Interviewer: The target is a MAE-28990/MAE-18760-like HEPN domain-containing protein from Flavobacteriales.

Target sequence: MQQTKRILEERSTEIDSYFCYISSVENNTDMTVYKILKANILLMLYNCIEAVVSSSVDAIRNNIHKDSSVDFNCLKTEIKKQIIKDLRQNISPEDFIRLCTEISRDVIKLSFKKENISKGNIDREVISSLAMVYGFNIKNSNYEETAHGNTLEIIKDKRNDLAHGLFSFAEIGKDYSTTELGKLKDQTIKYLVFVVREIELYLSNKLYIHN

Starting binder sequence: SIPPNMLVPVFLLKLRPKADPIARRLRRKYRRGEINEKQLRRRLDTEGAITDDQLAQFERFLAISQEWLRRNQ

The predicted pose of the binder on its target:
Amino acid sequence: MQQTKRILEERSTEIDSYFCYISSVENNTDMTVYKILKANILLMLYNCIEAVVSSSVDAIRNNIHKDSSVDFNCLKTEIKKQIIKDLRQNISPEDFIRLCTEISRDVIKLSFKKENISKGNIDREVISSLAMVYGFNIKNSNYEETAHGNTLEIIKDKRNDLAHGLFSFAEIGKDYSTTELGKLKDQTIKYLVFVVREIELYLSNKLYIHN
Amino acid sequence: SIPPNMLVPVFLLKLRPKADPIARRLRRKYRRGEINEKQLRRRLDTEGAITDDQLAQFERFLAISQEWLRRNQ
Repeated sequence: MQQTKRILEERSTEIDSYFCYISSVENNTDMTVYKILKANILLMLYNCIEAVVSSSVDAIRNNIHKDSSVDFNCLKTEIKKQIIKDLRQNISPEDFIRLCTEISRDVIKLSFKKENISKGNIDREVISSLAMVYGFNIKNSNYEETAHGNTLEIIKDKRNDLAHGLFSFAEIGKDYSTTELGKLKDQTIKYLVFVVREIELYLSNKLYIHN
Repeated sequence: SIPPNMLVPVFLLKLRPKADPIARRLRRKYRRGEINEKQLRRRLDTEGAITDDQLAQFERFLAISQEWLRRNQ
């Protein structure tokens, strides 16, 4: 989780610096250009969400893989099913033959070597699905600060609108005030901090092991 | 006794999503022409569930393989 915490800190600092800059020039920037600057924060927020979530999943998988007290039989049922699903989708015949010759040692490693989250669609629902599969808890977020992650859907949708060319940057940027973007930024970053903290507790308590 | 690698094709076939409700619905869509064969294969691989029976079969495969390895050390 140290890598994930570093990513979150670096990206949130970058986003805050950018937001402070555009706020400082709002009254001295051409209106059309300023709308483009506003829309760009939505892309920066989405890139932060995707980087943090991807790094968090990698951290979960790496910690399970490195835990010498764990074999396949010790894992929660949903983790077992995910391992089998990954093997079904991703294993080469050569890897499967090797699994058969090294069975007690490599099942988790063979499953966890591939990325398996949907990029470009990460929102609160995806994080909730990951929480159900891996067994970490996200129900205790502070609504006033994080909107329970509901802001992430807005960020995902607007990033997709911009990325697919459905709307220009100025068209998206006109729909949001600088104050509204500041609120979206704060809610998004605080939710990601909450999720990372909960995953740290989950790994520390080895909640990936069945009772 | 049969070495575990001779069972590999059988276990791969048993892990494929066959009779679950999602697989049945997708196969009906294919028969109706609503999706093509490429879409059917892709969606079976991504949407097909792992059932409790498939998990139990995989666990039996691991146990058989571990016993064979122990005997042949």

How does this 73-residue minibinder sit?

Designer: Its third helix lays L55 and F58 against target F72 and I84, while D52 and E59 form salt bridges with target K81 and K80. Its first helix reaches target F96, and its backbone hydrogen-bonds to target R88. All structures and binding effects here are computed, not measured. Each design is compared with the reference, the best so far.

Interviewer: Take L15N, L55R and E59A. L15 touches target I84 and R88, L55 lies against target F72, K80 and I84, and E59 pairs with K80.

Designer: Predicted binding is reduced, and no reliable pose emerges. Losing two leucines and an acid while adding positive charge near the target's lysines could all contribute.

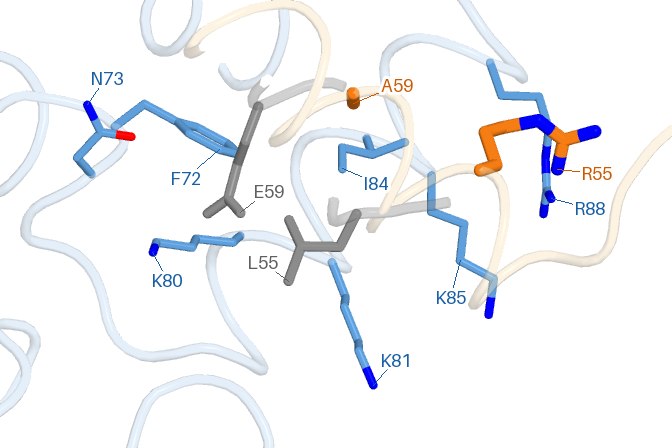
L55R and E59A, overlaid on the earlier pose near target F72, K80 and I84, with old side chains gray, new ones orange and target residues blue. These views use one predicted model apiece and draw its polar contacts as dashes; a bond that most other predictions lack is treated as absent in the text.

Interviewer: What about G48A, L62F and Q66S? G48's backbone bonds to target R88, L62 contacts target F72, and Q66 meets target I103.

Designer: They are predicted to diminish binding. The placement is uncertain, so contacts cannot explain why.

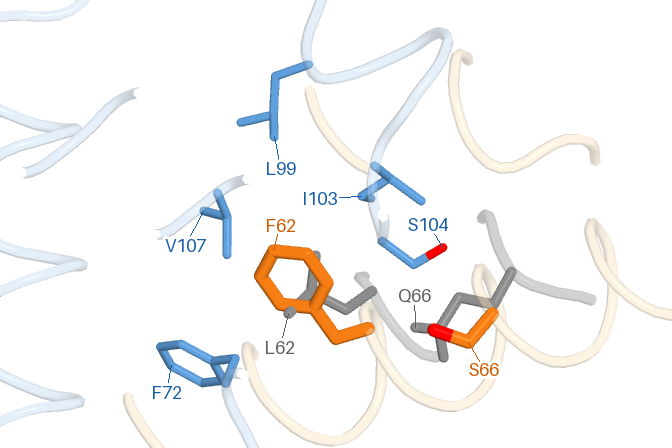
L62F and Q66S near target F72 and I103.

Interviewer: Consider L12A, D52W and L55F. L12 rests on target F96, D52 pairs with target K81, and L55 covers the target's F72 patch.

Designer: Predicted binding is reduced, with no dependable pose. Alanine offers less hydrophobic surface, and tryptophan cannot form a salt bridge, though neither effect is isolated.

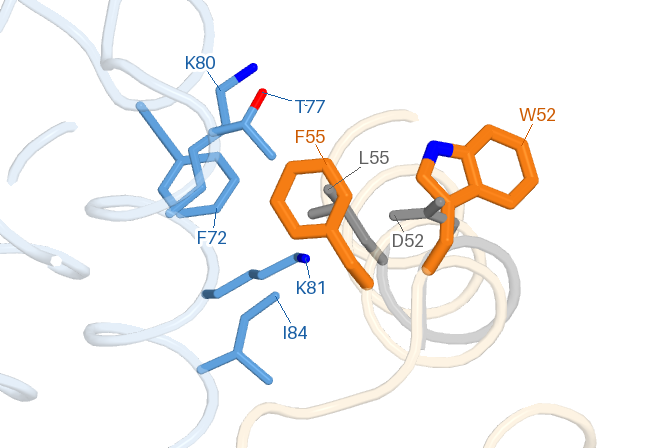
L55F and D52W near target F72, K81 and I84.

Interviewer: And P4R, G48D and L55Y? P4 grazes target C100, G48 bonds to target R88, and L55 sits between target F72 and I84.

Designer: This design is predicted to diminish binding, and its pose is unresolved. Arginine, phenylalanine and tyrosine at 55 may all be too large, though each comes with other mutations.

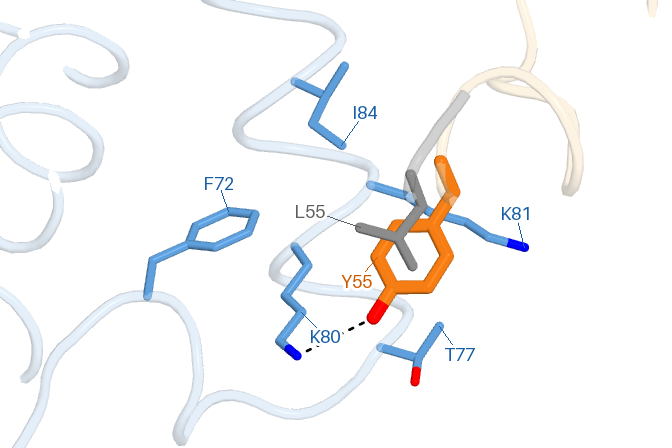
L55Y near target F72, K80 and I84.

Interviewer: How about L44Y, A49L and I50G? L44 and A49 brush target R88, while loop residue I50 nestles against target K81, I84 and K85.

Designer: Predicted binding is reduced, without a trustworthy pose. Glycine plausibly removes the loop's hydrophobic anchor and loosens its backbone.

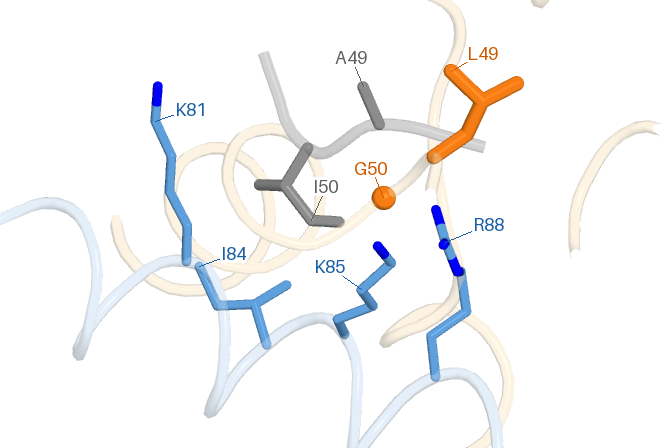
I50G and A49L, overlaid on the earlier pose near target I84, K85 and R88.

Interviewer: Then N5M with F58N. N5 skims target C100, and F58 lies among target F72, I84, L87 and V107.

Designer: The pair is predicted to diminish binding, leaving the pose in doubt. A small polar amide seems poorly suited to those hydrophobic surroundings.

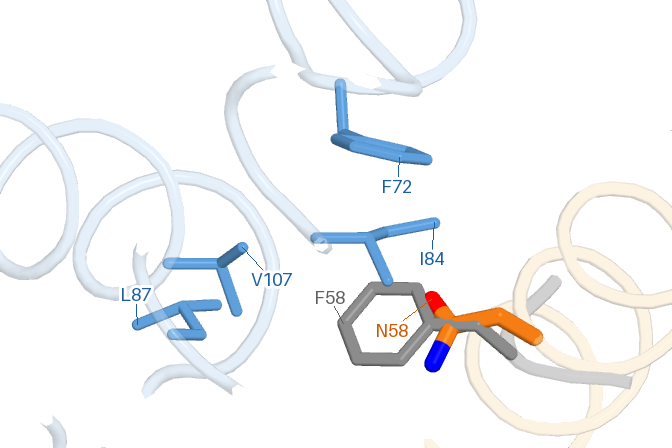
F58N near target F72, I84, L87 and V107.

Interviewer: F58L changes that same contact, alongside L69A, where the leucine only just reaches target T101.

Designer: Predicted binding is reduced here too, with no convincing placement. Hydrophobicity alone may not replace the broad ring, although L69A could also matter.

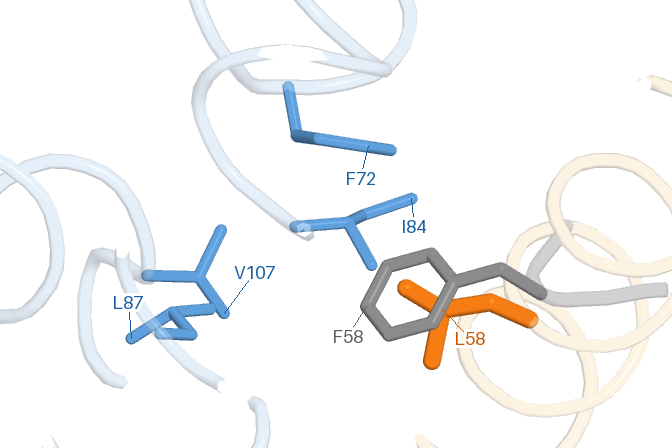
F58L near target F72, I84, L87 and V107.

Interviewer: What of G48P, F58M and Q66F? The original residues meet the target at R88, the F72 patch and I103, respectively.

Designer: They are predicted to diminish binding, and the pose cannot be trusted. Proline can distort a helix, and methionine lacks phenylalanine's flat face.

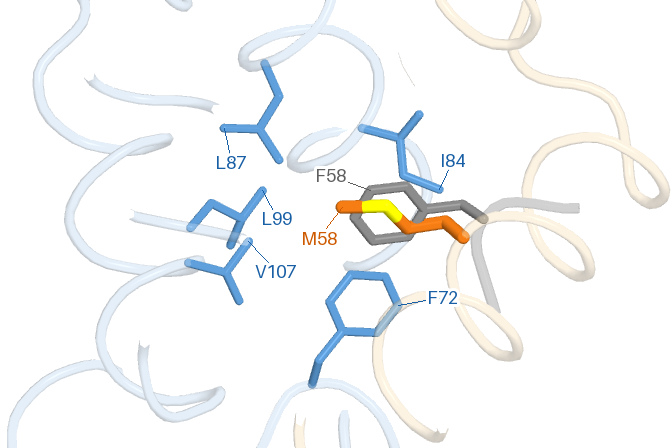
F58M near target F72, I84 and L87.

Interviewer: Now L62R and L69V. L62 leans on target F72, and L69 grazes target T101.

Designer: Predicted binding is greatly improved, and this becomes the reference. R62 keeps the F72 contact and adds a salt bridge with target D71, while V69 brushes target I103. Arginine probably suits this edge because its hydrocarbon stem can pack while its tip reaches the acid.

The pose also shifts. Binder M6 gains target F96 and C100, and N5 bonds to C100's backbone. Binder V8 leaves F96, and L15 and D45 lose their bonds to target R88. Neither mutation can take sole credit.

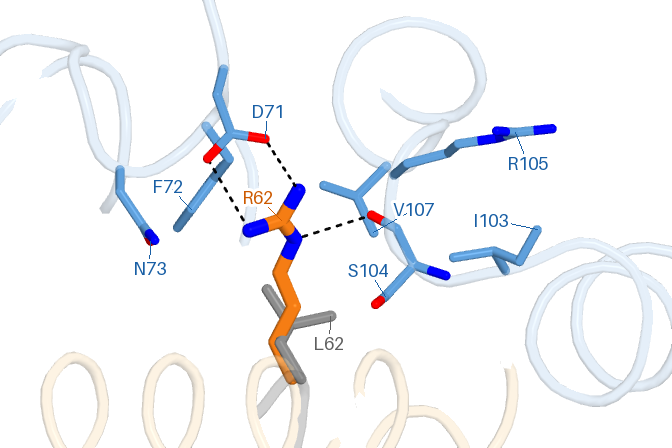
L62R near target D71 and F72.

Interviewer: From there, P9L and S65Q? P9 now sits on target F96 and L99, while S65 has no stable contact.

Designer: Predicted binding is sharply reduced. L9 retains only F96, and Q65 skims L99. Binder M6 loses target C100, and L13 loses target I91 and F96, despite gains elsewhere. The first helix apparently seats less well in this combination.

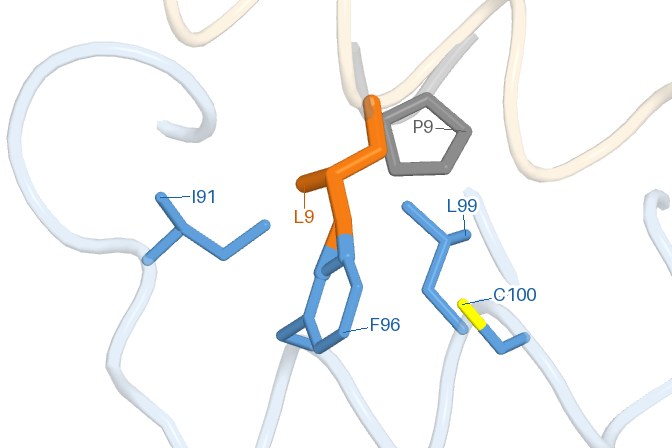
P9L near target F96, L99 and C100.

Interviewer: Take N5M, R16Q and V69M. N5 bonds to target C100's backbone, R16 to the backbone of target R88 and I91, and V69 brushes target I103.

Designer: These are predicted to diminish binding greatly. M5 meets target I97, Q16 hardly reaches R88, and M69 grazes target T101. The pose shifts, with binder V8 and L12 replacing M6 and P9 on target F96. The lost hydrogen bonds may have held that helix in register.

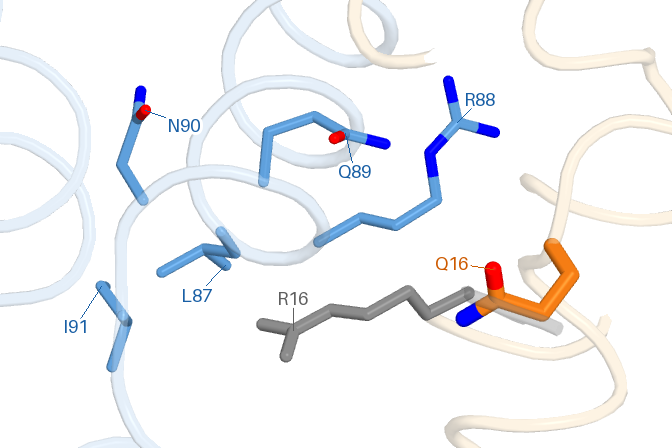
R16Q near target R88 and I91.

Interviewer: And L12I, F58I and R62E? L12 contacts target L87 and I91, F58 target F72 and I84, and R62 target D71 and F72.

Designer: Predicted binding is reduced. I12 trades I91 for target R88, I58 keeps only I84, and E62 moves to target S104. Losing the D71 bridge and coverage of F72 is a likely cost.

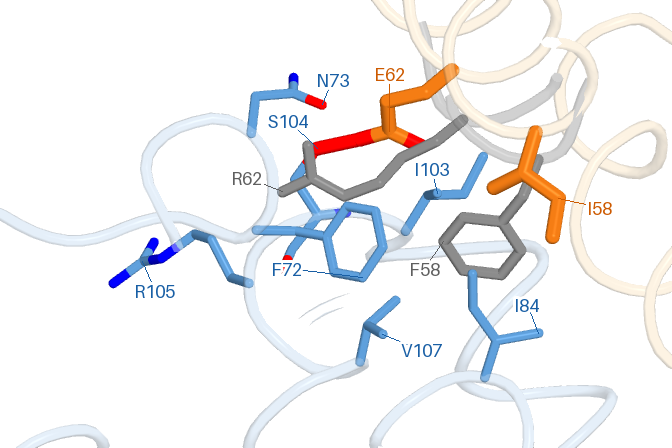
R62E and F58I near target F72, I84 and S104.

Interviewer: What about P9A with S65Q? Again, P9 rests on target F96 and L99, and S65 has no steady partner.

Designer: Predicted binding is essentially unchanged, so the reference stays. A9 keeps both contacts, and Q65 bonds to the backbone of target L99 and C100, while binder N5 loses its C100 bond. Only position 9 differs from the P9L and S65Q design, so alanine is favored over leucine in this setting.

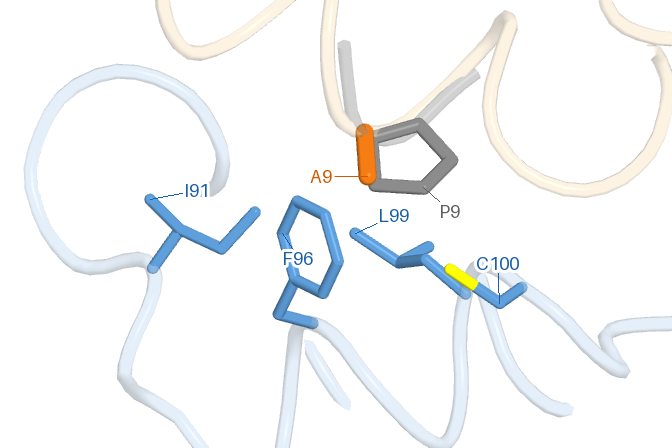
P9A near target F96 and L99.

Interviewer: Suppose S65Q, at that free serine, accompanies V10T, where the valine touches target F96.

Designer: That is predicted to diminish binding. T10 has no lasting contact, and Q65 meets target S104. The pose shifts, and binder M6 and P9 also leave F96. Since S65Q is tolerated alongside P9A, threonine's polar hydroxyl is the likelier culprit.

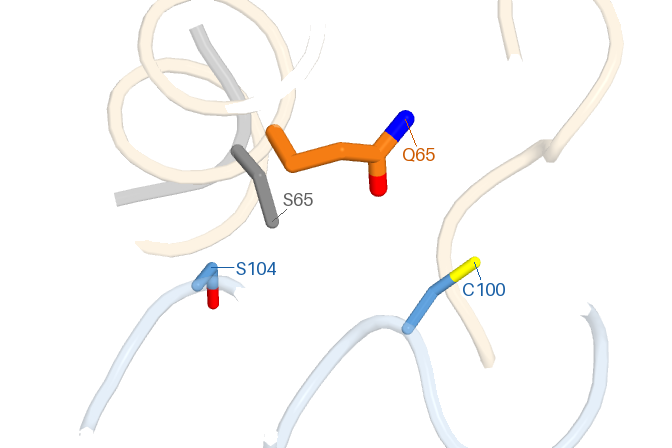
S65Q near target C100 and S104.

Interviewer: Consider N5H, P17K and G48L. N5 touches and bonds to target C100, P17 now lacks a stable contact, and G48's backbone bonds to target R88.

Designer: They are predicted to boost binding, giving a new reference. H5 rests on C100 without the hydrogen bond, K17 stays free, and L48 keeps the backbone bond. Binder F58 gains target L87, while E37 loses a bond to target N121. These contacts don't clearly explain the gain, though leucine may steady the helix better than glycine.

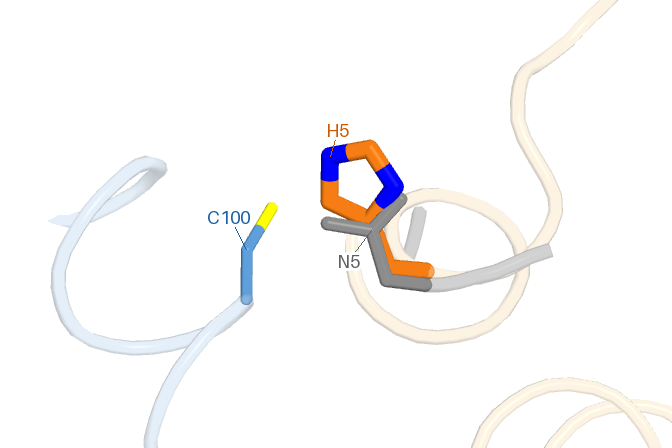
N5H near target C100.

Interviewer: And P9L with V69L? In this reference, P9 contacts target F96, L99 and C100, and V69 meets target S104.

Designer: Predicted binding is about the same. L9 reaches target I91, F96, C100 and I103, and L69 meets target T101, but binder H5 loses C100. Leucine can therefore fit at 9, apparently depending on the other residues present.

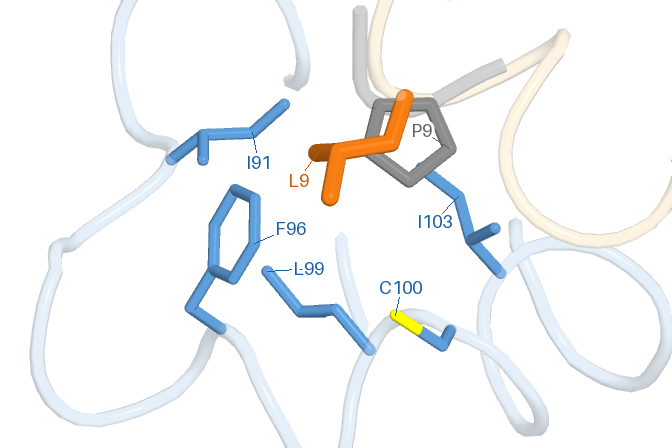
P9L near target I91, F96, C100 and I103.

Interviewer: Which design is best overall?

Designer: The one carrying N5H, P17K, G48L, L62R and L69V. Its predicted binding is greatly improved over the start, with a confidently modelled interface.

Final binder sequence: SIPPHMLVPVFLLKLRKKADPIARRLRRKYRRGEINEKQLRRRLDTELAITDDQLAQFERFRAISQEWVRRNQ

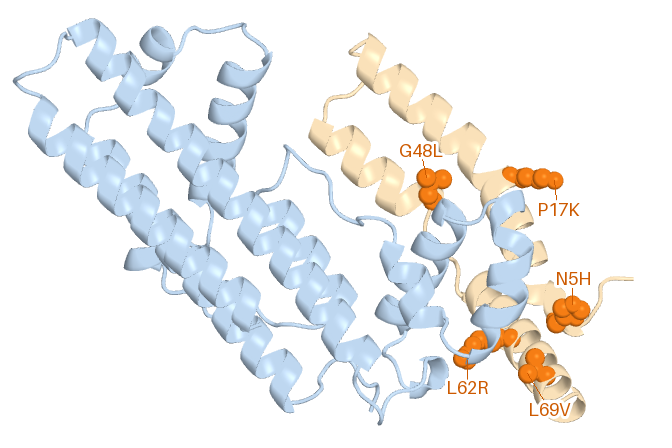
The whole final complex, with the target pale blue, the binder pale orange and side chains that differ from the start as orange spheres.

Interviewer: What does this target want from a binder?

Designer: The predictions favor hydrophobic side chains over two patches. Binder I50, L55 and aromatic F58 cover the target's surface around F72 and I84. Binder M6, P9, V10, L12 and L13 cover the region around target I91 and F96, with R16 bonding to the backbone nearby.

Around these, they favor complementary charges: binder R62 for target D71, and binder D45, D52 and E59 for target K85, K81 and K80. Binder E37, K38, R41 and R42 add salt bridges across target K156, E153, D123 and E125, though no mutation tests them.

They disfavor designs that replace F58, enlarge L55, strip I50, make position 10 polar, shorten R16 or put an acid at 62. Because every design combines mutations, these preferences remain inferences.